Nanobody substitutions against a bacterial MoaD/ThiS family protein

Target, a MoaD/ThiS family protein: MLTVRLTPHLKRFFPVPDEVQVDATTLPEMVQRLDDLWPGLGFYVVDERGALRENVAIWVDGTRLLDRSRFGEPVRDGAVVHVMQALSGG

Starting nanobody binder, numbered sequentially along its chain: QVQLVESGGALVQPGGSLRLSCAASGFTGTPLLLRWYRQAPGKEREWVAGMFPHIGETSYEDSVKGRFTISRDDARNTVYLQMNSLKPEDTAVYYCNVLKYTNYWGQGTQVTVSS

Co-folded model of the target and the binder:
């Protein structure tokens, strides 16, 4: 079970709460769960290859995911995940 | 049990058209991504087309843009690849892929473009 915090920018497109509990063990599973809850949300997080979009940043328990090849790795149960746009002004 | 079954592969002349189908069964809900890949003899499997089904956004590999169209029939749970203006370079085994929590692959369907 992950605690997921989404940026306010997504509220323009989806009625997302500030925080949601997601039953997932990896970040790609988390994205699938979010897309199930808010149809189309996954488009704003992953690209057509299923990789994390370049303009999206993720923090897991306060640590930014810098190596995008690790996007598919397991995440600990109870982790806090922040999903944010990485590019300010651009 | 989740299954993907491709069909529609055939021998066709250059300039011809084909429509590939991918019948999906055992899925619940809408996948995150629907995709087609292809693999020519002696080459690595390559991405051809993709769609986010909830919003209808599509994308294509450069060499097929304007010739190929990915689409979905929600009622039949089937993904299509309409292939127009076929070239010998399009000869390959075509694979359907669905991303829903994990990747699911079909067995492939052979497309041969030859005069």
């Amino acid at each position: 079970m992950l605690t997921v915090r989404l940026t306010p920018h997504l509220k323009r497109f989806f009625p997302v709460p500030d925080e949601v509990q997601v039953d997932a063990t990896t970040l790609p599973e988390m994205v699938q769960r979010l897309d199930d809850l808010w149809p189309g949300l996954g488009f704003y997080v992953v690209d057509e290859r299923g990789a994390l979009r370049e303009n999206v940043a993720i923090w897991v328990d306060g640590t930014r995911l810098l190596d995008r090849s690790r996007f598919g790795e397991p995440v600990r149960d109870g982790a806090v995940v922040h999903v944010m746009q990485a590019l300010s002004g651009g | 049990q989740v299954q993907l079954v491709e069909s529609g592969g055939a021998l066709v002349q250059p300039g011809g058209s084909l429509r590939l189908s991918c019948a999906a069964s055992g899925f619940t809900g809408t996948p995150l991504l629907l995709r087609w890949y292809r693999q020519a003899p002696g080459k690595e499997r390559e991405w051809v087309a993709g769609m986010f089904p909830h919003i209808g956004e599509t994308s294509y590999e450069d060499s097929v843009k304007g010739r190929f169209t990915i689409s979905r029939d929600d009622a039949r749970n089937t993904v299509y690849l309409q292939m127009n203006s076929l070239k010998p370079e399009d000869t390959a085994v075509y694979y359907c892929n669905v991303l829903k929590y994990t990747n699911y692959w079909g067995q492939g369907t052979q497309v041969t473009v030859s005069s």

All structures and binding effects here are computed predictions rather than laboratory measurements.

1. The first template is the starting binder, whose CDR2 residue F52 rests against target F43, V46, D47 and E48. Claim: F52S makes a better predicted binder. Agree or disagree? Result: Disagree; it is predicted to bind far worse and cannot be placed reliably. Serine is probably too small and polar to replace the ring.

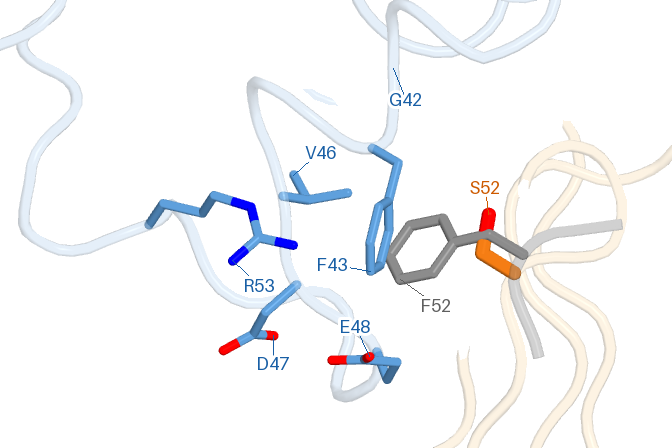
F52S near target F43, V46, D47 and E48, with the old side chain gray, the new one orange and target residues blue. These views use one predicted model apiece and draw its polar contacts as dashes; some don't hold up in repeat predictions, and the text doesn't count them.

2. Binder Y101, in CDR3, lies against target Q32 and R33, hydrogen-bonding to R33 and D36 and making a backbone hydrogen bond with Q32. How would binding shift with Y101F? Result: It is predicted to stay about level, so the template stands. Phenylalanine keeps the packing and backbone bond, adds target E29 and loses the other bonds, suggesting that the hydroxyl is dispensable.

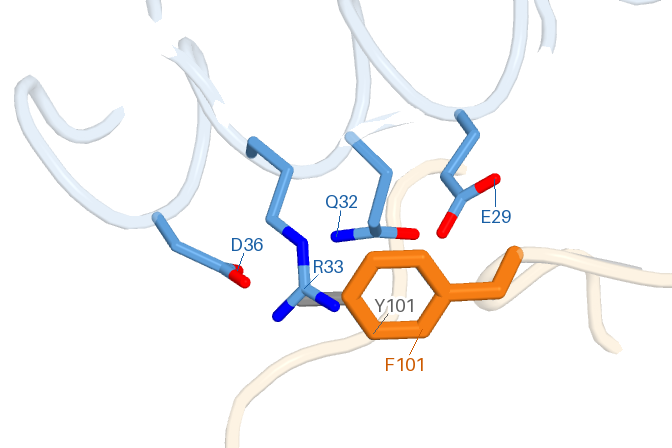
Y101F near target E29, Q32, R33 and D36.

3. In CDR1, binder L32 touches target V31, D35, G42 and V46 and makes a backbone hydrogen bond with Q32. Binder L33 meets target E48, and binder R35 hydrogen-bonds to the target R49 backbone. Is complex formation favoured or disfavoured by L32Y/L33Q/R35F? Result: Strongly disfavoured in the prediction, with no dependable arrangement. Three contacts change together, so none can be blamed alone.

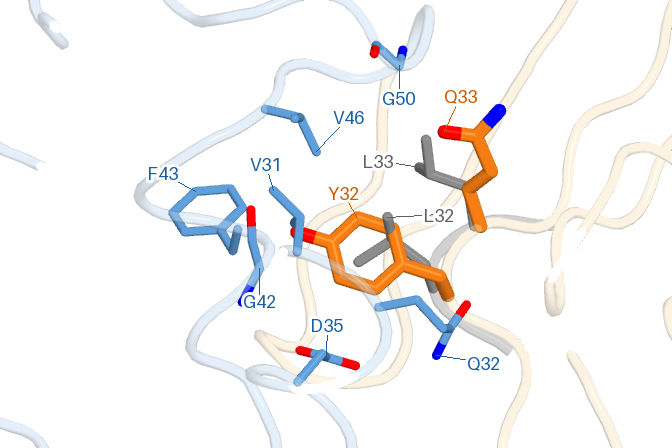
L32Y and L33Q, overlaid on the template's pose, near target V31, Q32, D35 and V46.

4. Binder P31 grazes target Q32 and D35, F52 covers the patch around target F43 and V46, and binder S59 meets target E48. Does P31Y/F52N/S59T cost any binding? Result: Yes, much predicted binding is lost, and the placement is uncertain. Losing the F52 ring could suffice, as candidate 1 suggests.

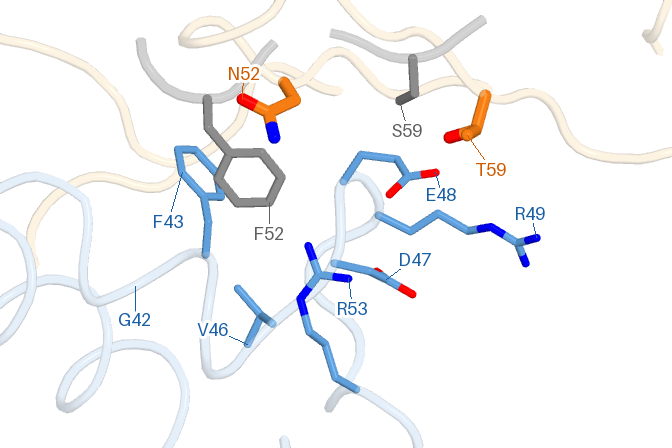
F52N and S59T near target F43, V46, D47 and E48.

5. Binder L32 sits among target V31, D35, G42 and V46. Claim: L32Y alone improves on the template. Agree or disagree? Result: Disagree; predicted binding is far worse, with no trustworthy docking. Tyrosine is probably too bulky for this site, which could also account for candidate 3.

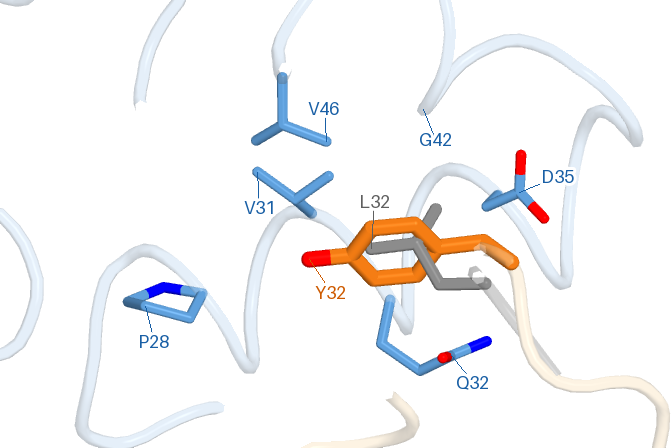
L32Y near target V31, D35, G42 and V46.

6. Binder R35 bonds to the target R49 backbone, while binder F52 and E57 both touch target F43. How would binding shift with R35Y/F52I/E57F? Result: It is predicted to weaken greatly, and no clear complex emerges. Losing arginine's hydrogen bond or the flat ring at 52 may matter, but the effects cannot be separated.

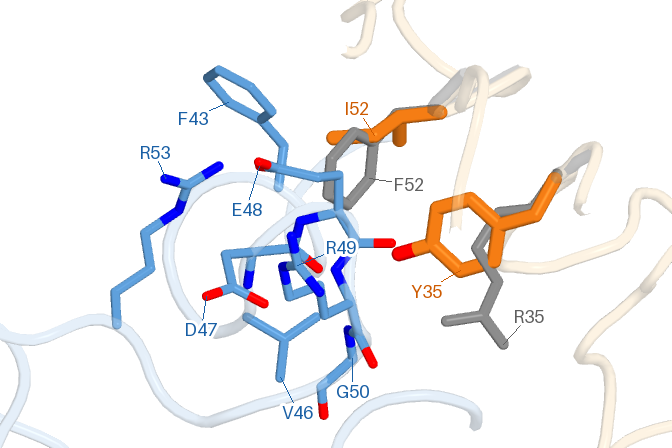
F52I and R35Y, overlaid on the template's pose, near target F43, V46, E48 and R49.

7. Binder T58 has no lasting target contact, L99 brushes target Q32 and G50, and Y101 bonds to target Q32, R33 and D36. Is complex formation favoured or disfavoured by T58Y/L99F/Y101F? Result: Favoured in the prediction, and this becomes the template. Y58 skims target E48, F99 meets target P28, and F101 lies along target E29, Q32 and R33. Binder T30 gains a backbone hydrogen bond with target Q32, and binder R35 now leans on target R49. Since Y101F alone is neutral, the gain probably involves the other substitutions, perhaps through nonpolar contact between ring and proline.

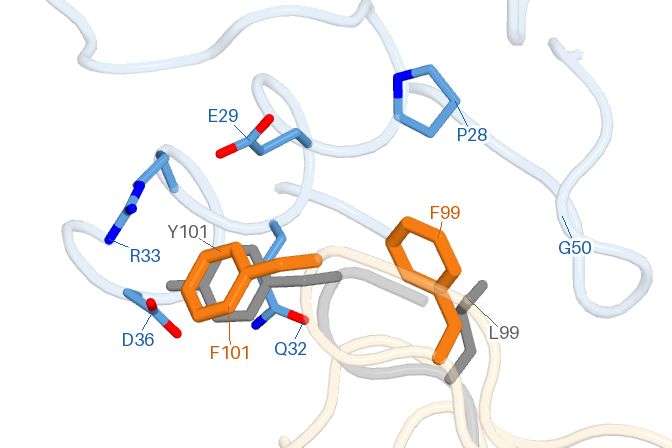
Y101F and L99F near target P28, E29, Q32 and R33.

8. Binder L32 now touches target V31, Q32 and D35, F52 spans target G42, F43 and V46 to E48, and F99 meets target P28. Does L32F/F52I/F99Y cost any binding? Result: Yes, the predicted loss is large, and the binder's position is unresolved. Crowding at 32 or losing the ring at 52 is plausible; F99Y cannot be judged separately.

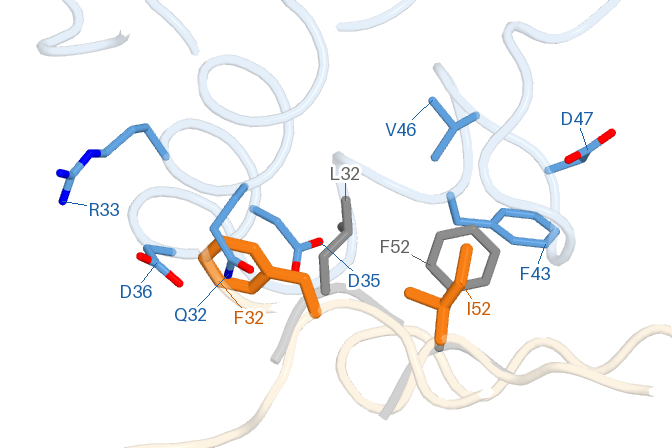
F52I and L32F, overlaid on the template's pose, near target Q32, D35, F43 and V46.

9. Binder L32 lies against target V31, Q32 and D35. Claim: L32D binds better than the template. Agree or disagree? Result: Disagree; it is predicted to bind far worse, without a credible placement. Aspartate would put a negative charge beside target D35 and nonpolar V31. Together with L32Y, this suggests that both size and hydrophobicity matter.

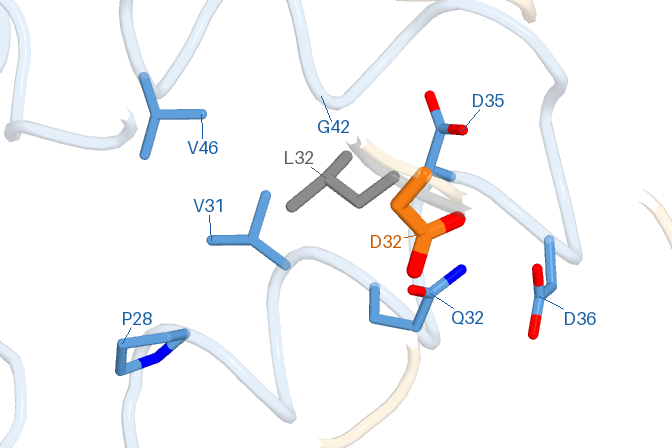
L32D, overlaid on the template's pose, near target V31, Q32 and D35.

10. Binder E57, in CDR2, rests against target F43. How would binding shift with E57I? Result: It is predicted to weaken, and the template stays. Isoleucine still touches target F43, so the contacts do not explain the loss.

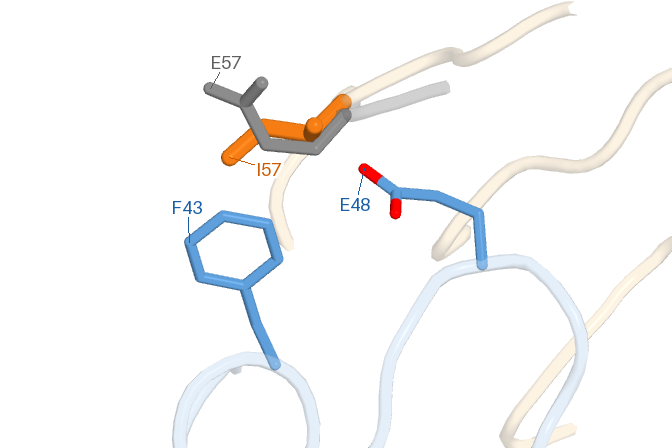
E57I near target F43 and E48.

11. Binder K100 forms a salt bridge with target D36 in the starting design, but only grazes target Q32 and D36 in the template. Is complex formation favoured or disfavoured by K100Y? Result: Favoured in the prediction, giving a new template. Y100 settles against target Q32, and binder L32 regains target G42. A broad ring probably covers this helix surface better than a loosely engaged lysine.

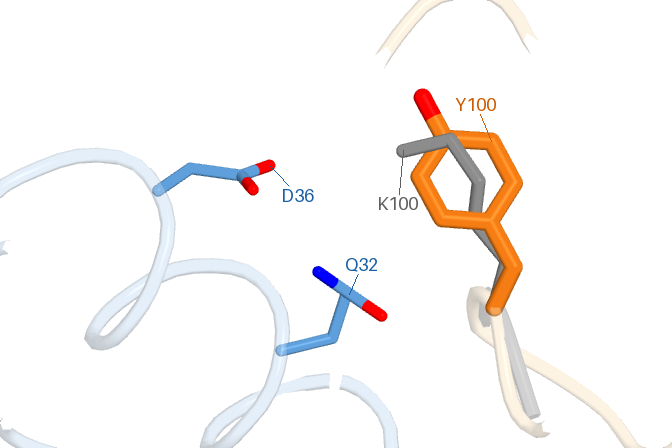
K100Y near target Q32 and D36.

12. Binder R35 lies against target R49 and hydrogen-bonds to its backbone. Does R35Q cost any binding? Result: Yes, predicted binding falls sharply. Glutamine makes only glancing contact with target E48 and R49, and the hydrogen bond disappears. Arginine's long reach and hydrogen-bond donors seem to be needed.

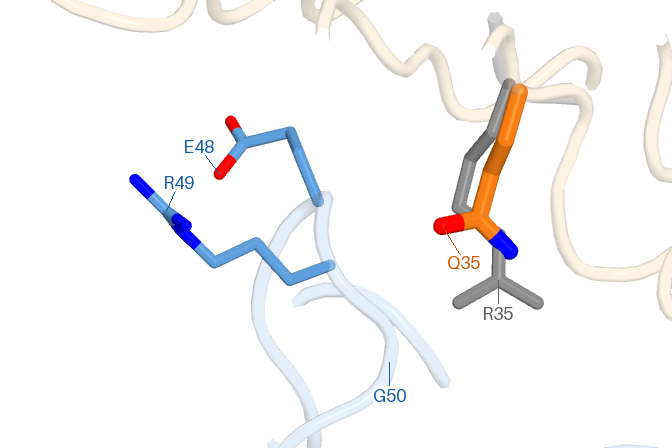
R35Q near target E48, R49 and G50.

13. Binder H54, in CDR2, touches target P39. Claim: H54R binds better than the template. Agree or disagree? Result: Agree; it is predicted to bind better and becomes the template. R54 keeps the P39 contact, forms salt bridges with target D35 and D36, and hydrogen-bonds to the D35 backbone. Binder L32 trades target G42 for Q32, and binder I55 loses target G40. A long, positive side chain probably suits this acidic pair.

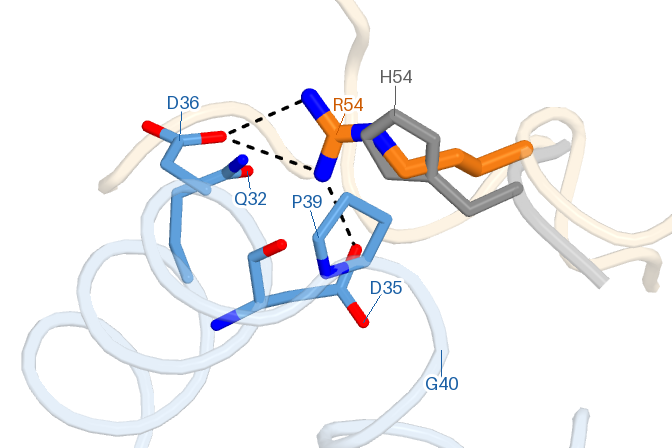
H54R near target D35, D36 and P39.

14. Binder F52 covers the patch around target F43, R54 pairs with target D35 and D36, and binder S59 meets target E48. How would binding shift with F52L/R54Y/S59R? Result: It is predicted to weaken greatly, leaving the arrangement uncertain. Removing both the ring at 52 and the charge at 54 is a plausible cause, though neither is isolated here.

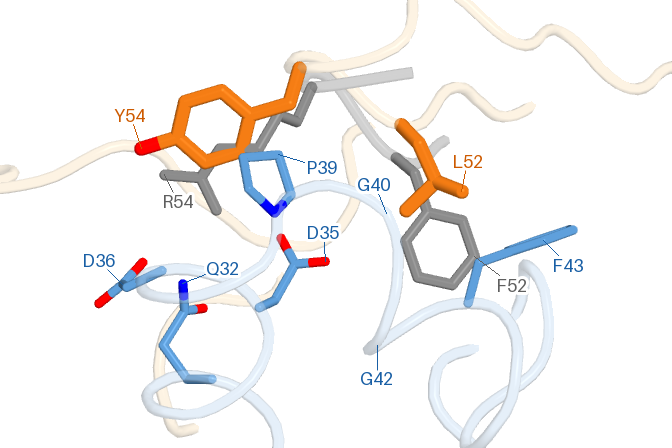
F52L and R54Y near target D35, D36, P39 and F43.

15. Binder R35 holds the target R49 backbone, binder G50 brushes target E48, and binder R54 bridges target D35 and D36. Is complex formation favoured or disfavoured by R35Y/G50Y/R54K? Result: Heavily disfavoured in the prediction, with no reliable docking. Losing R35 could suffice, given candidate 12, so whether lysine can serve at 54 remains open.

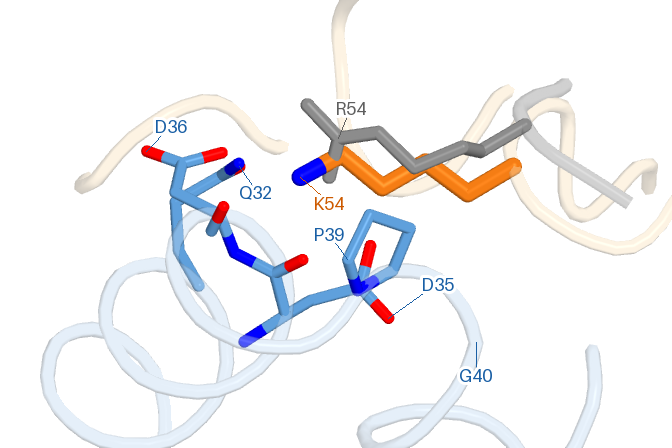
R54K, overlaid on the template's pose, near target D35, D36 and P39.

16. Binder T30, in CDR1, makes a backbone hydrogen bond with target Q32. Does T30I cost any binding? Result: No, predicted binding holds about level, and the template is unchanged. I30 keeps the bond, which presumably depends little on the side chain.

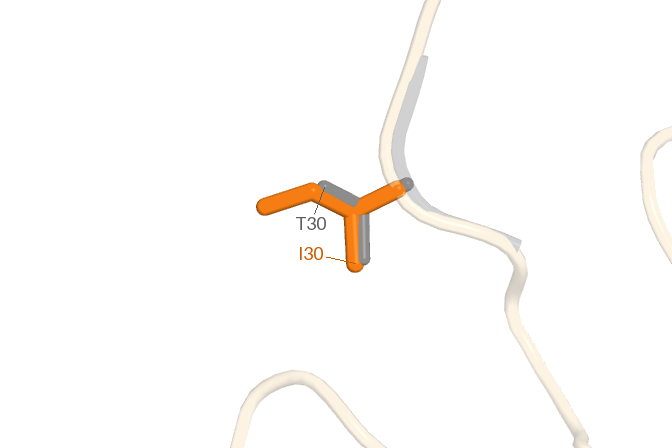
T30I, with no target residue close enough to be drawn.

17. Binder L34 and T102 have no lasting target contact, while F99 meets target P28. Claim: L34V/F99L/T102P binds better than the template. Agree or disagree? Result: Disagree; it is predicted to bind worse. V34 and P102 make no steady contact either. L99 touches target P28, V46 and G50, and other small contacts appear, but binder F101 loses target E29, Q32 and R33. A rearranged CDR3 may be responsible, though no single substitution can be blamed.

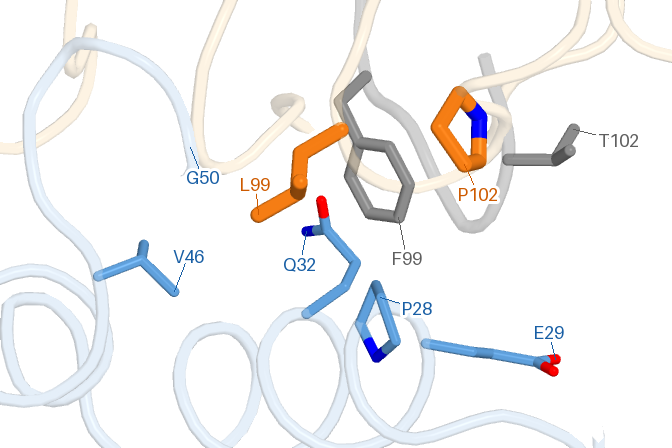
F99L and T102P near target P28, E29, V46 and G50.

18. Binder Y100 lies against target Q32. How would binding shift with Y100G? Result: It is predicted to weaken, so tyrosine stays. Glycine merely skims target P28 and E29. Binder F99 gains target V31 and V46, and L32 trades target Q32 for G42, but binder R35 and F101 lose packing against target R49 and E29, respectively. The ring probably supplies both contact and loop support.

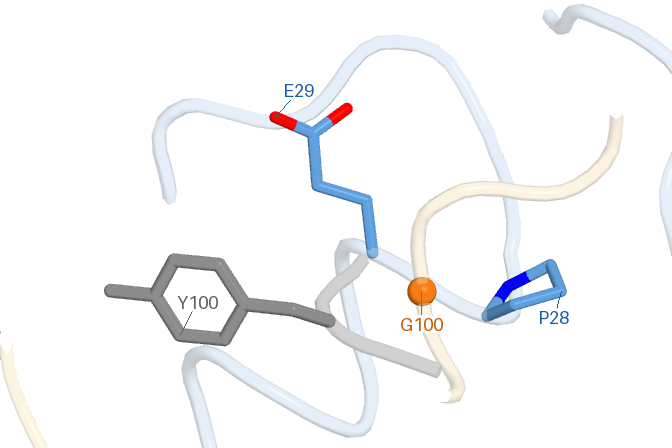
Y100G near target P28 and E29, with the old binder laid onto the new pose.

The best design carries H54R/T58Y/L99F/K100Y/Y101F from candidates 7, 11 and 13. It is predicted to bind far better than the start, with a confidently modelled interface.

Final binder: QVQLVESGGALVQPGGSLRLSCAASGFTGTPLLLRWYRQAPGKEREWVAGMFPRIGEYSYEDSVKGRFTISRDDARNTVYLQMNSLKPEDTAVYYCNVFYFTNYWGQGTQVTVSS

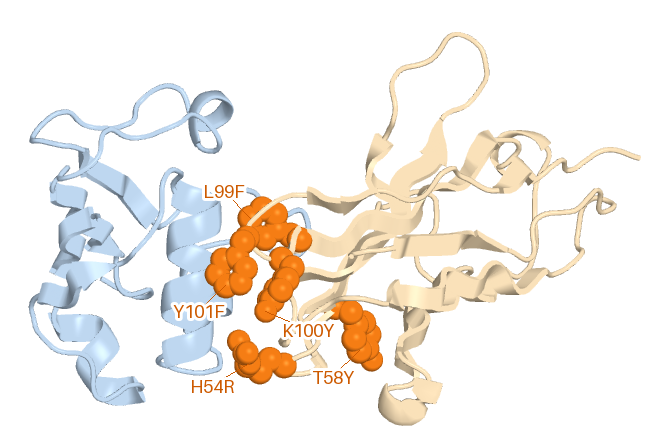
The final complex, with the target pale blue, the binder pale orange and side chains that differ from the start as orange spheres.

For this target, the predictions favour keeping three binder anchors: a medium-sized hydrophobic leucine at 32 against target V31, Q32 and D35; a long arginine at 35 reaching the target R49 backbone; and a phenylalanine ring at 52 over target F43 and V46. They also favour arginine at 54 for target D35 and D36, and aromatic residues at 99 to 101 along target P28, E29, Q32 and R33. The individual benefit is established only for Y100 among these aromatics, and Y58 is never tested alone. Position 30 tolerates isoleucine, and 101 needs no hydroxyl. The predictions argue against bulk or negative charge at 32, shortening 35, removing the ring at 52, isoleucine at 57 and glycine at 100.